The target was a DUF5776 domain-containing protein from Bacillus thuringiensis, possibly just one domain of it: MRYDSSYIYFARRKTSNVGRLVVVDTDELWFYGSANWNDKIKTVKKGEAFTILGELQVNGSNMYKCKYFYITANSQFVYVK

The starting binder was an antibody Fv: VH: QVQLLESGAELARPGASVKLSCKASGYTSTIVIMQWVRQRPGQGLEWIGAIFAKYGHARYSQKFKGKATLTADTSSSTASMQLSSLASEDSAVYYCARNDDDDDYWGQGTSVTVSS VL: DIQMTQSPSSLSASLGGKVTITCKANQDINGDVAWYQHKPGKGPRLLIYYADFLESGISSRFSGSGSGRDYSFSISNLEPEDAATYYCLQSYSLPYTFGGGTKLEIK

Predicted complex (target, then binder):
């Protein structure tokens, strides 16, 4: 999915997953305080779900942006509901 | 309606320390952040730092490292900020906020006045 | 640090009108900008987060847009209670930083 920079009301590029829930699919999973894989805060537990606002690539791997934190977008650890 | 209960105004001398507190109605969400911001007279808003309240993990603006210390007590749903080595430029209104995935609530502000 | 250049610093507008305020970052911040309303004697109030999401309970007269370094915030159908100072805040990189603010007066 690519953004289109030619239009006047360009919003940042959004994936088809925006507005859906990312659900933790492992027993524990780190969440992050910024778009930085070293900025680990704590783990969340399997089944916890958060609203996806966007997706971005951080050092070759994708994160989901949630309202106040970041979490991996890797489908081995999460799924989208 | 959620409200934040903030500690009262502080009058301090240069070099002193003060501790501001901010009590939320509770920490029901898995991830809750307490943020701190200030506004000096005639200036805009400045971000000081934030703490992930349930975990005690604090993040600071570089300007406020060593000046501000953030803590949180989950049993009382209270976040605190200690300001040390106060100087006249620390005179400001300080705001706290409770943020989570659903809600964003801000206090009305606590005045700190540093005078000799 | 990321600098947020907010324009204009003040503006005056008529009831029922529309205003637009901008923030430009000195680097790409991938949409991680929020817009706050601040009135004297009150705490800041979140209006828009992550560039264009409307906070729950906030009027749809408020809107945001932008990408990369360039972000805009608009208020349509201006009402008397919209008189306030408005701030952008970037949350992409520590330390988080506010724009300089825009004081809006309603005539």
């Amino acid at each position: 999915m690519r953004y289109d920079s030619s239009y006047i009301y360009f919003a940042r590029r959004k994936t088809s997953n925006v507005g859906r829930l990312v659900v933790v699919d492992t027993d524990e999973l780190w969440f992050y305080g910024s778009a930085n894989w070293n900025d680990k805060i704590k783990t969340v537990k399997k089944g916890e779900a958060f609203t996806i606002l966007g997706e971005l690539q951080v050092n070759g791997s994708n994160m989901y942006k949630c309202k106040y934190f970041y979490i991996t977008a890797n489908s081995q650890f999460v799924y989208v509901k | 309606q959620v409200q934040l209960l903030e500690s009262g105004a502080e009058l301090a001398r240069p070099g002193a320390s003060v501790k501001l507190s901010c009590k939320a109605s509770g920490y029901t969400s898995t991830i809750v952040i307490m943020q701190w911001v200030r506004q000096r007279p005639g200036q805009g808003l400045e971000w000081i730092g934030a703490i992930f309240a349930k975990y005690g993990h604090a993040r600071y603006s570089q300007k406020f490292k060593g000046k501000a210390t953030l803590t949180a007590d989950t049993s009382s749903s209270t976040a605190s900020m200690q300001l040390s080595s106060l100087a006249s430029e620390d005179s400001a209104v300080y705001y706290c906020a409770r943020n989570d995935d659903d809600d964003d609530y801000w206090g009305q502000g606590t005045s700190v006045t540093v005078s000799s | 640090d990321i600098q947020m250049t907010q324009s204009p610093s003040s503006l005056s507008a008529s009831l029922g009108g529309k205003v637009t305020i901008t923030c430009k970052a000195n680097q790409d911040i991938n949409g991680d900008v929020a817009w706050y309303q601040h009135k004297p004697g009150k705490g800041p109030r979140l209006l828009i987060y992550y560039a264009d999401f409307l906070e729950s309970g906030i009027s749809s007269r408020f809107s945001g847009s932008g990408s990369g370094r360039d972000y805009s915030f608009s208020i349509s159908n201006l009402e008397p209670e919209d008189a306030a100072t408005y701030y952008c805040l970037q949350s992409y990189s520590l330390p988080y930083t506010f724009g300089g603010g825009t004081k809006l007066e309603i005539k």

Binder residues carry H: or L: for the heavy or light chain, numbered sequentially along each, and target residues have no prefix. All structures were computed, and every change in binding reflects how a structure prediction model rated that variant's interface, not a measurement.

The site lay mostly on strands and their adjoining loops. On the heavy side, H:Ile31 sat against Phe31, Val44, Phe50 and Phe69, CDR-H2 covered Phe31, Ile41 and Lys42, and CDR-H3 met Tyr68. On the light side, three aromatic residues surrounded Leu53, with acidic side chains pairing with Arg12, Lys14 and Lys67. This design was the first baseline, and each new design was made from, and compared with, the baseline of the moment.

Design 1, H:p.Asp104Glu + L:p.Asp52Ser, ranked worse. In CDR-H3, the longer glutamate lost the hydrogen bond that H:Asp104 had made to Tyr68. In CDR-L2, neutral serine could not replace the salt bridges from L:Asp52 to Arg12 and Lys14. The binder also shifted, separating H:Thr30 from Glu48, and any of these losses could have mattered.

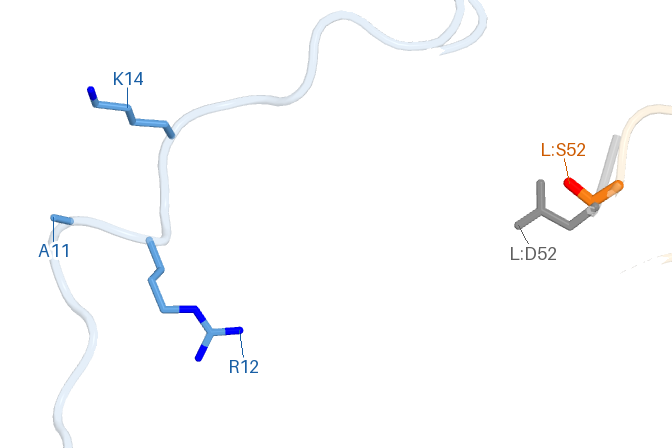
L:p.Asp52Ser beside Arg12 and Lys14, with the old side chain gray, the new one orange and target residues blue. The close-ups each come from a single predicted structure, whose polar contacts are dashed; the discussion ignores those that don't recur across predictions.

Design 2, H:p.Asp101Gln + L:p.Asp32Ala, ranked about level with the baseline. H:Asp101 in CDR-H3 had only grazed the target, whereas glutamine lay against Phe50 and hydrogen-bonded to the Ala49 backbone. Alanine in CDR-L1 gave up a hydrogen bond to Tyr70, although the L:Ser91 backbone formed one instead. Gains and losses may have cancelled, and neither edit was kept.

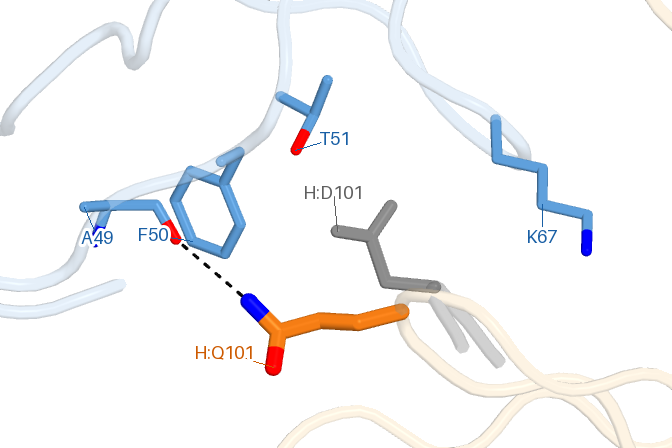
H:p.Asp101Gln near Ala49, Phe50 and Thr51.

Design 3, H:p.Asp101Pro + L:p.Phe53Asp, was strongly disfavored by the calculation. The binder could not be placed reliably, leaving no new contacts to read. Proline may have constrained CDR-H3, while aspartate put a charge where the CDR-L2 phenylalanine had covered Lys14 and the hydrophobic Val18 and Leu53.

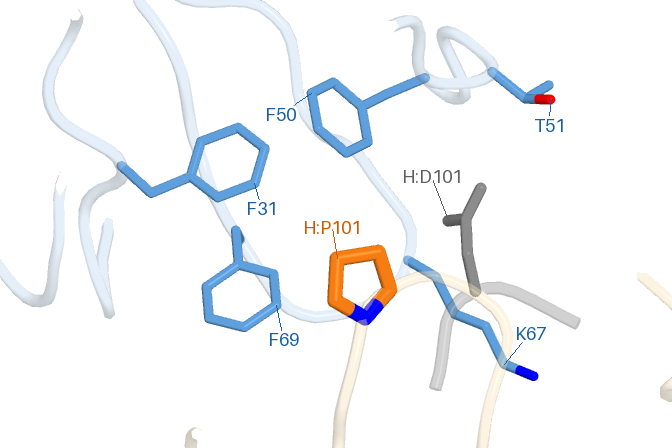
H:p.Asp101Pro with Phe50, Thr51 and Lys67.

With H:p.Ile31Phe + L:p.Asp32Leu, design 4 was predicted to bind far more weakly. Again, no dependable arrangement emerged. H:Ile31 in CDR-H1 had nestled among Phe31, Val44, Phe50 and Phe69, where a rigid ring may have been too large. Leucine could not hydrogen-bond to Tyr70, but neither could alanine in design 2, so that loss alone seemed an insufficient explanation.

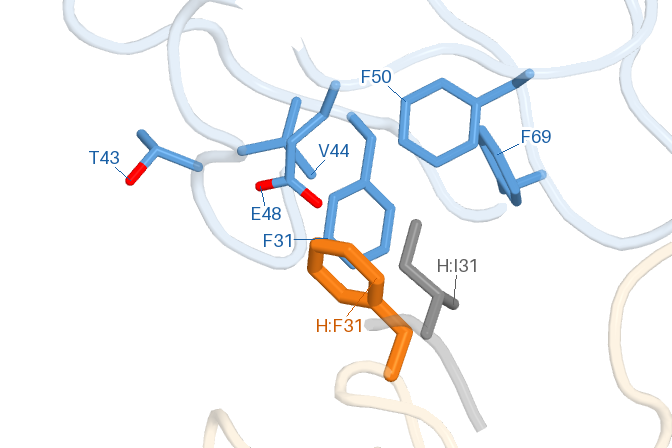
H:p.Ile31Phe, laid onto the baseline's pose, among Phe31, Val44, Phe50 and Phe69.

The calculation disfavored design 5, L:p.Gly31Ile + L:p.Tyr50Gly. L:Tyr50 in CDR-L2 had rested against Arg12, Leu53 and Lys65, with a backbone hydrogen bond to Arg12. Glycine there merely brushed Leu53, as did the new isoleucine in CDR-L1. The added bulk apparently did not make up for the missing ring.

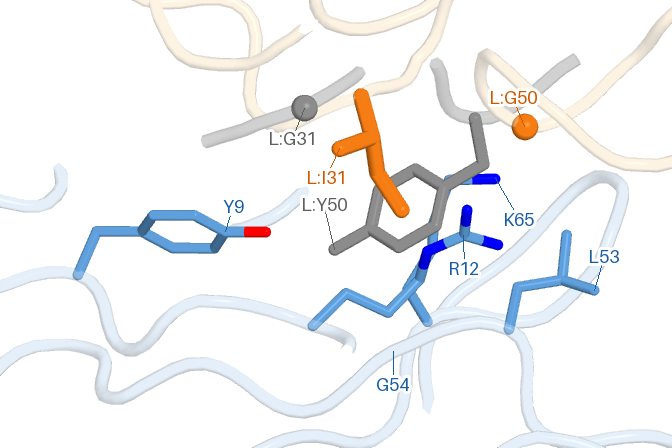
L:p.Gly31Ile + L:p.Tyr50Gly near Arg12, Leu53 and Lys65.

Design 6, H:p.Tyr55Trp + H:p.Asp101Glu, was predicted to bind more tightly. Tryptophan in CDR-H2 kept the tyrosine's contacts with Phe31 and Lys42 while offering a broader ring. Glutamate turned a glancing contact into packing on Phe50 and a hydrogen bond to the Thr51 backbone. Either could have helped, and both entered the baseline.

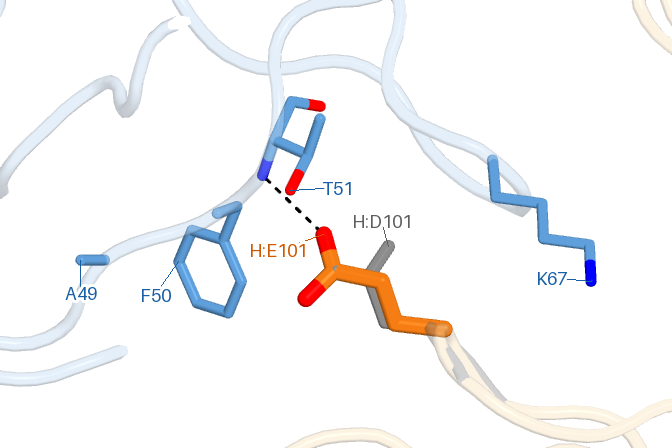
H:p.Asp101Glu beside Phe50 and Thr51.

Design 7 carried H:p.Glu101Ser + L:p.Phe53Tyr and ranked worse. The short serine lost both Phe50 and the Thr51 hydrogen bond, while tyrosine still covered Val18 and Leu53. The contacts pointed toward the serine, though a cost from the added tyrosine hydroxyl could not be excluded. H:Arg59 also lost its packing on Gly33 and Ile41.

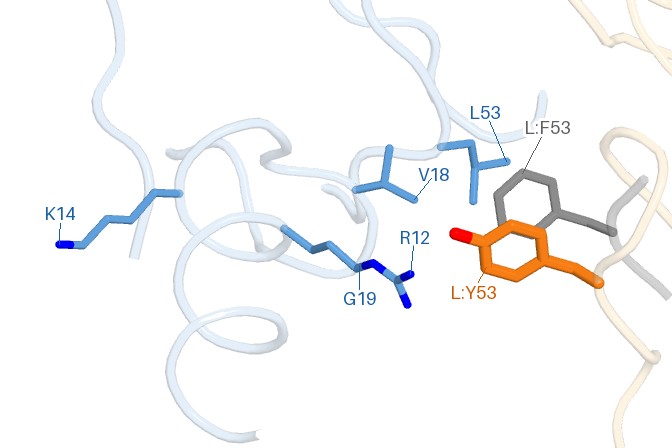
L:p.Phe53Tyr beside Val18 and Leu53.

Weaker binding was predicted for design 8, H:p.Asn99Phe + H:p.Asp103Tyr. Neither CDR-H3 ring found a new partner: phenylalanine lay against Tyr68 as asparagine had, and tyrosine stayed at the fringe of Lys67 and Tyr68. H:Arg59 again left Gly33 and Ile41, but the contacts at the edited positions did not explain the decline.

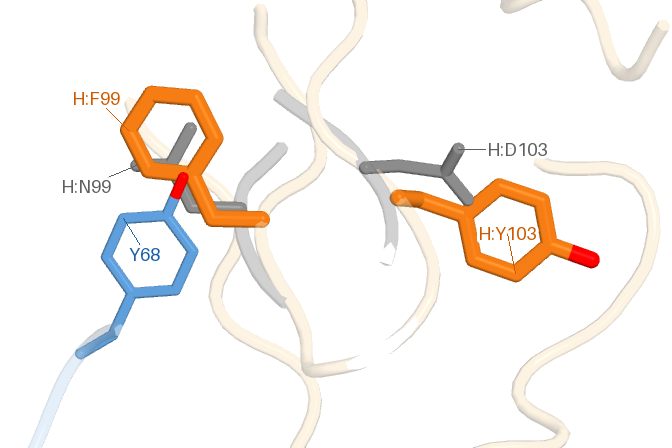
H:p.Asn99Phe + H:p.Asp103Tyr near Tyr68.

Design 9, H:p.Phe52Leu + H:p.Asp104Tyr, ranked far worse. Its placement on the target was too uncertain to interpret. The edits removed a CDR-H2 ring that had lain on Phe31 and Ile41, and the carboxylate that had bonded to Tyr68. Leucine is hydrophobic too, but may have been a poor substitute for a flat aromatic face.

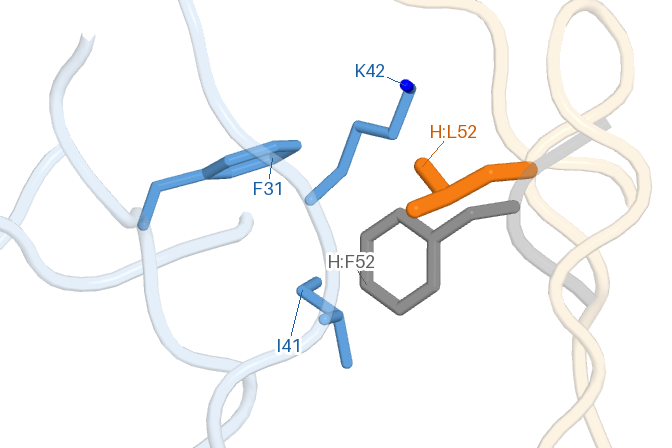
H:p.Phe52Leu with Phe31 and Ile41.

For design 10, H:p.Trp55Gln + H:p.Asn99Ile, predicted binding was essentially unchanged. Isoleucine kept the contact with Tyr68, but the binder settled differently, with glutamine meeting Trp30 and Ile41 where tryptophan had met Phe31 and Lys42. H:Thr30 left Glu48 and H:Ile31 left Phe31, while other residues gained packing. That exchange may have balanced out, and the baseline stayed.

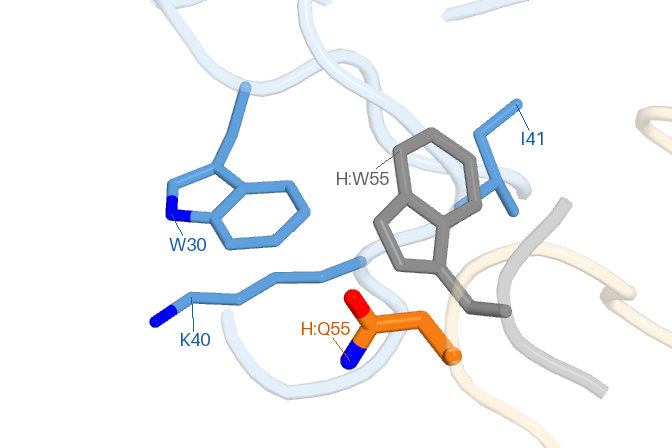
H:p.Trp55Gln near Trp30 and Ile41, with the old binder laid onto the new pose.

The calculation had no real preference between the baseline and design 11, H:p.Asp100Asn + L:p.Tyr96Phe. Position H:100 in CDR-H3 remained marginal to Lys67 and Tyr68. Removing the hydroxyl in CDR-L3 broke a hydrogen bond to the Gly33 backbone, which was either dispensable or offset by a new salt bridge from H:Asp104 to Lys67. Neither edit was adopted.

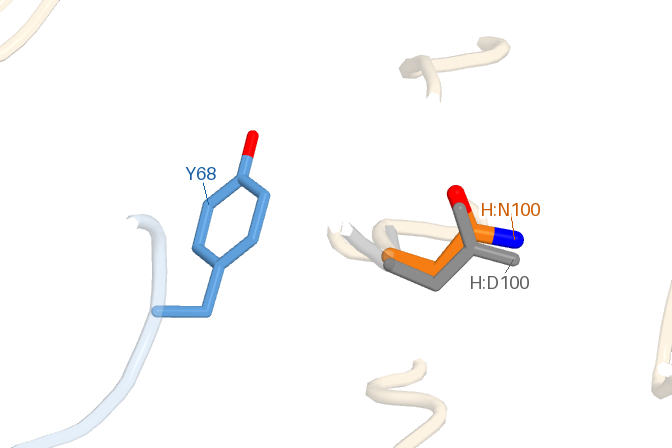
H:p.Asp100Asn near Tyr68.

Design 12, H:p.Asp104Phe + L:p.Tyr49His, was disfavored. Phenylalanine lost the hydrogen bond to Tyr68 and found no lasting contact. The framework residue L:Tyr49 had spanned Leu53 and Lys67, but the smaller histidine reached only Leu53. The binder shifted, and new hydrogen bonds to Thr51, Lys65 and Lys67 apparently did not compensate.

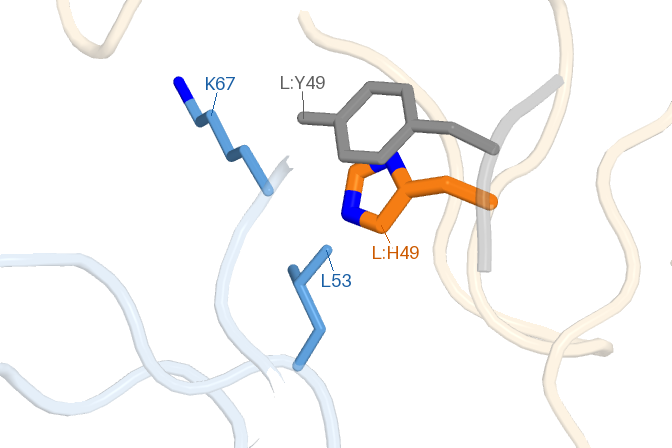
L:p.Tyr49His beside Leu53 and Lys67.

Much weaker binding was predicted for design 13, H:p.Asn99Tyr + L:p.Tyr50Asp. The model found no convincing placement. Aspartate might seem to suit Arg12 and Lys65, but it could not supply the broad surface that tyrosine had laid against them and Leu53. A ring at H:99, beside Tyr68, may also have been unwelcome, as design 8 had hinted.

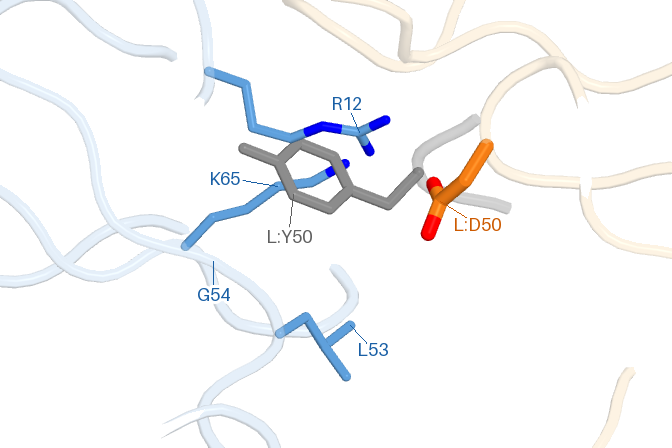
L:p.Tyr50Asp with Arg12, Leu53 and Lys65.

Design 14, H:p.Phe52Tyr + L:p.Gly31Tyr, ranked better and became the baseline with both edits. H:Tyr52 preserved the aromatic packing on Phe31 and Ile41. L:Tyr31 lay against Arg12, which glycine had hardly reached, and aromatic rings often pair well with arginine. The improvement came although L:Asn30 left Leu56 and L:Asp32 lost a salt bridge to Lys65.

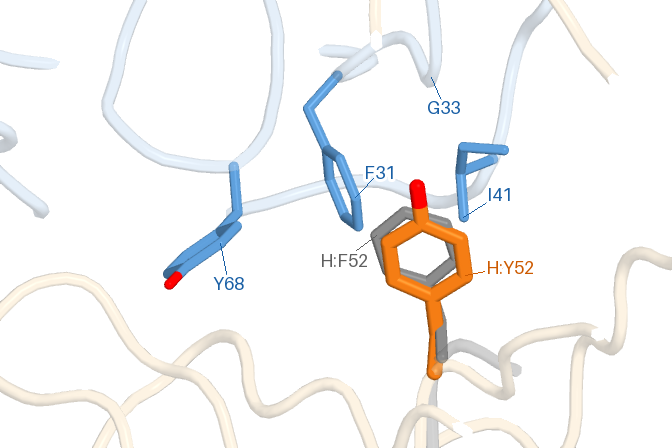
H:p.Phe52Tyr beside Phe31 and Ile41.

Design 15, H:p.Asp100Ser + L:p.Tyr31Gly, ranked much the same and was not kept. Serine was as peripheral as aspartate had been. Restoring glycine removed the packing on Arg12 but brought back the contacts with Leu56 and Lys65. This suggested that L:Tyr31 traded one set of contacts for another and that H:Tyr52 may have mattered more, though the serine prevented a clean comparison.

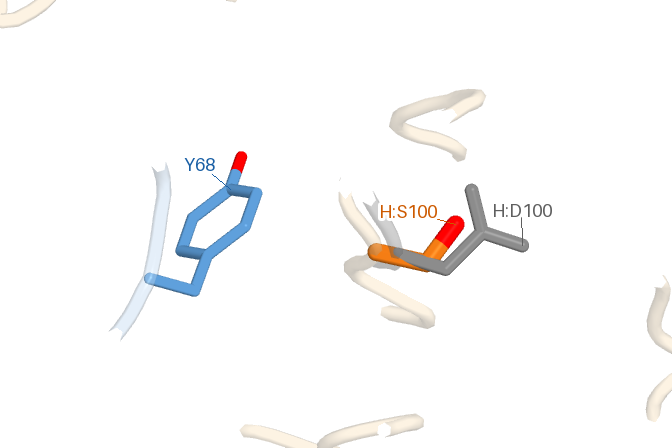
H:p.Asp100Ser near Tyr68.

Design 16, L:p.Tyr49Trp + L:p.Phe53Val, was predicted to bind more weakly. Tryptophan retained Leu53 and Lys67, but valine lost the phenylalanine's hold on Val18 and Leu53 and only skimmed Arg13. Across the interface, H:Asp104 lost its hydrogen bond to Tyr68. Poorer cover of the hydrophobic patch was one plausible cause.

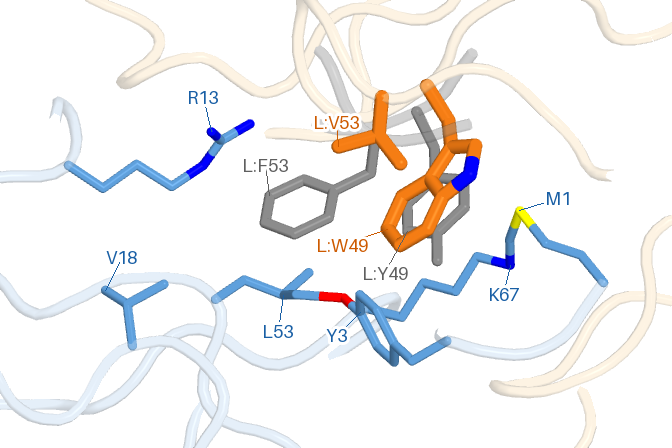
L:p.Tyr49Trp + L:p.Phe53Val around Val18, Leu53 and Lys67.

The calculation favored design 17, H:p.Asp100Ser + L:p.Asp32Asn, and both edits joined the baseline. Serine still made little contact, and asparagine kept the hydrogen bond to Tyr70 without the charge. New packing appeared elsewhere, with H:Glu101 on Phe69, L:Asn30 on Ile8 and L:Tyr31 on Ala11. Since the serine had brought no net gain in design 15, asparagine was the likelier contributor, but it was never tried alone.

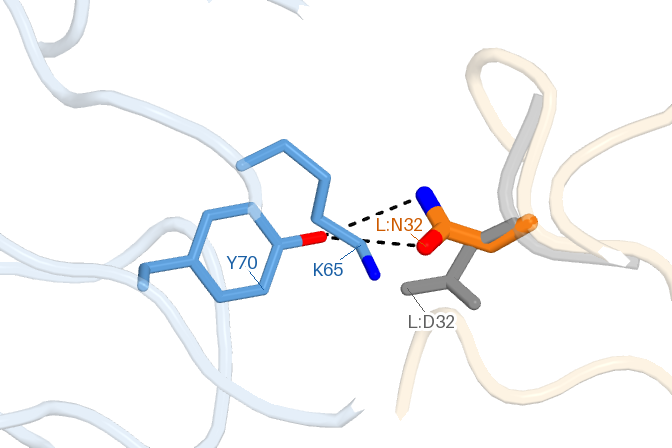
L:p.Asp32Asn beside Lys65 and Tyr70.

Design 18, H:p.Asn99Gln + H:p.Glu101Asp, left predicted binding about the same, and the baseline stood. Glutamine stayed against Tyr68. Aspartate lost Phe69 but kept Phe50 and the Thr51 backbone hydrogen bond, suggesting that in this setting the extra length of glutamate was not essential.

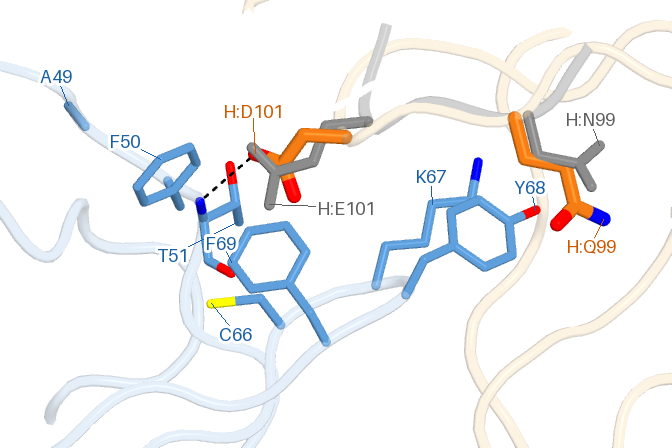
H:p.Asn99Gln + H:p.Glu101Asp near Phe50, Thr51, Tyr68 and Phe69.

Design 17 was the best overall, ranking far better than the start with a confidently predicted interface. It carried H:p.Phe52Tyr + H:p.Tyr55Trp + H:p.Asp100Ser + H:p.Asp101Glu + L:p.Gly31Tyr + L:p.Asp32Asn, and its light chain now engaged Arg13 in place of Arg12.

Its sequence was: VH: QVQLLESGAELARPGASVKLSCKASGYTSTIVIMQWVRQRPGQGLEWIGAIYAKWGHARYSQKFKGKATLTADTSSSTASMQLSSLASEDSAVYYCARNSEDDDYWGQGTSVTVSS VL: DIQMTQSPSSLSASLGGKVTITCKANQDINYNVAWYQHKPGKGPRLLIYYADFLESGISSRFSGSGSGRDYSFSISNLEPEDAATYYCLQSYSLPYTFGGGTKLEIK

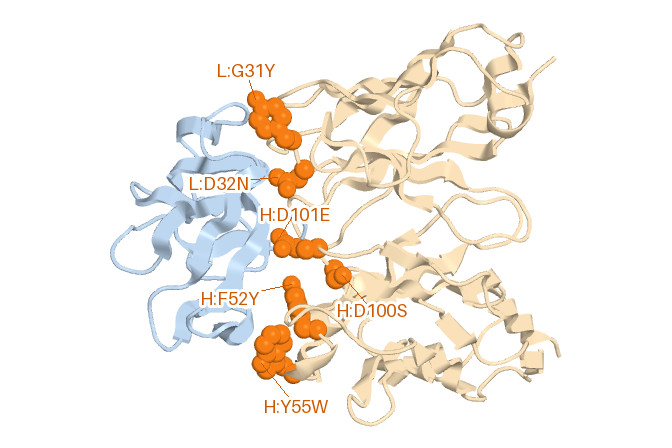
The final complex, with the target pale blue, the binder pale orange and side chains that differ from the start as orange spheres.

Because edits always came in pairs, the preferences at single positions remained inferences. The predictions favored a binder that covered two hydrophobic regions. Around Phe31, Ile41, Phe50 and Phe69, that meant isoleucine at H:31 and an aromatic ring at H:52, with tryptophan at H:55 useful perhaps but replaceable. Around Leu53 and Val18, it meant keeping L:Tyr49, L:Tyr50 and L:Phe53.

The favored polar contacts were a carboxylate at H:101 reaching the Thr51 backbone, aspartate at H:104 for Tyr68, and asparagine at L:32 for Tyr70. Salt bridges from L:Asp52 to Arg13, L:Glu55 to Lys67 and H:Arg59 to Asp39 completed the interface, although the last two positions were never varied. H:100 tolerated small polar residues, and H:99 accepted isoleucine or glutamine.

The changes to avoid, as the predictions had it, were rings at H:31, H:99 or H:104, proline or serine at H:101, leucine at H:52 or L:32, removal of the L:52 charge, and small or acidic replacements for the light-chain rings around Leu53.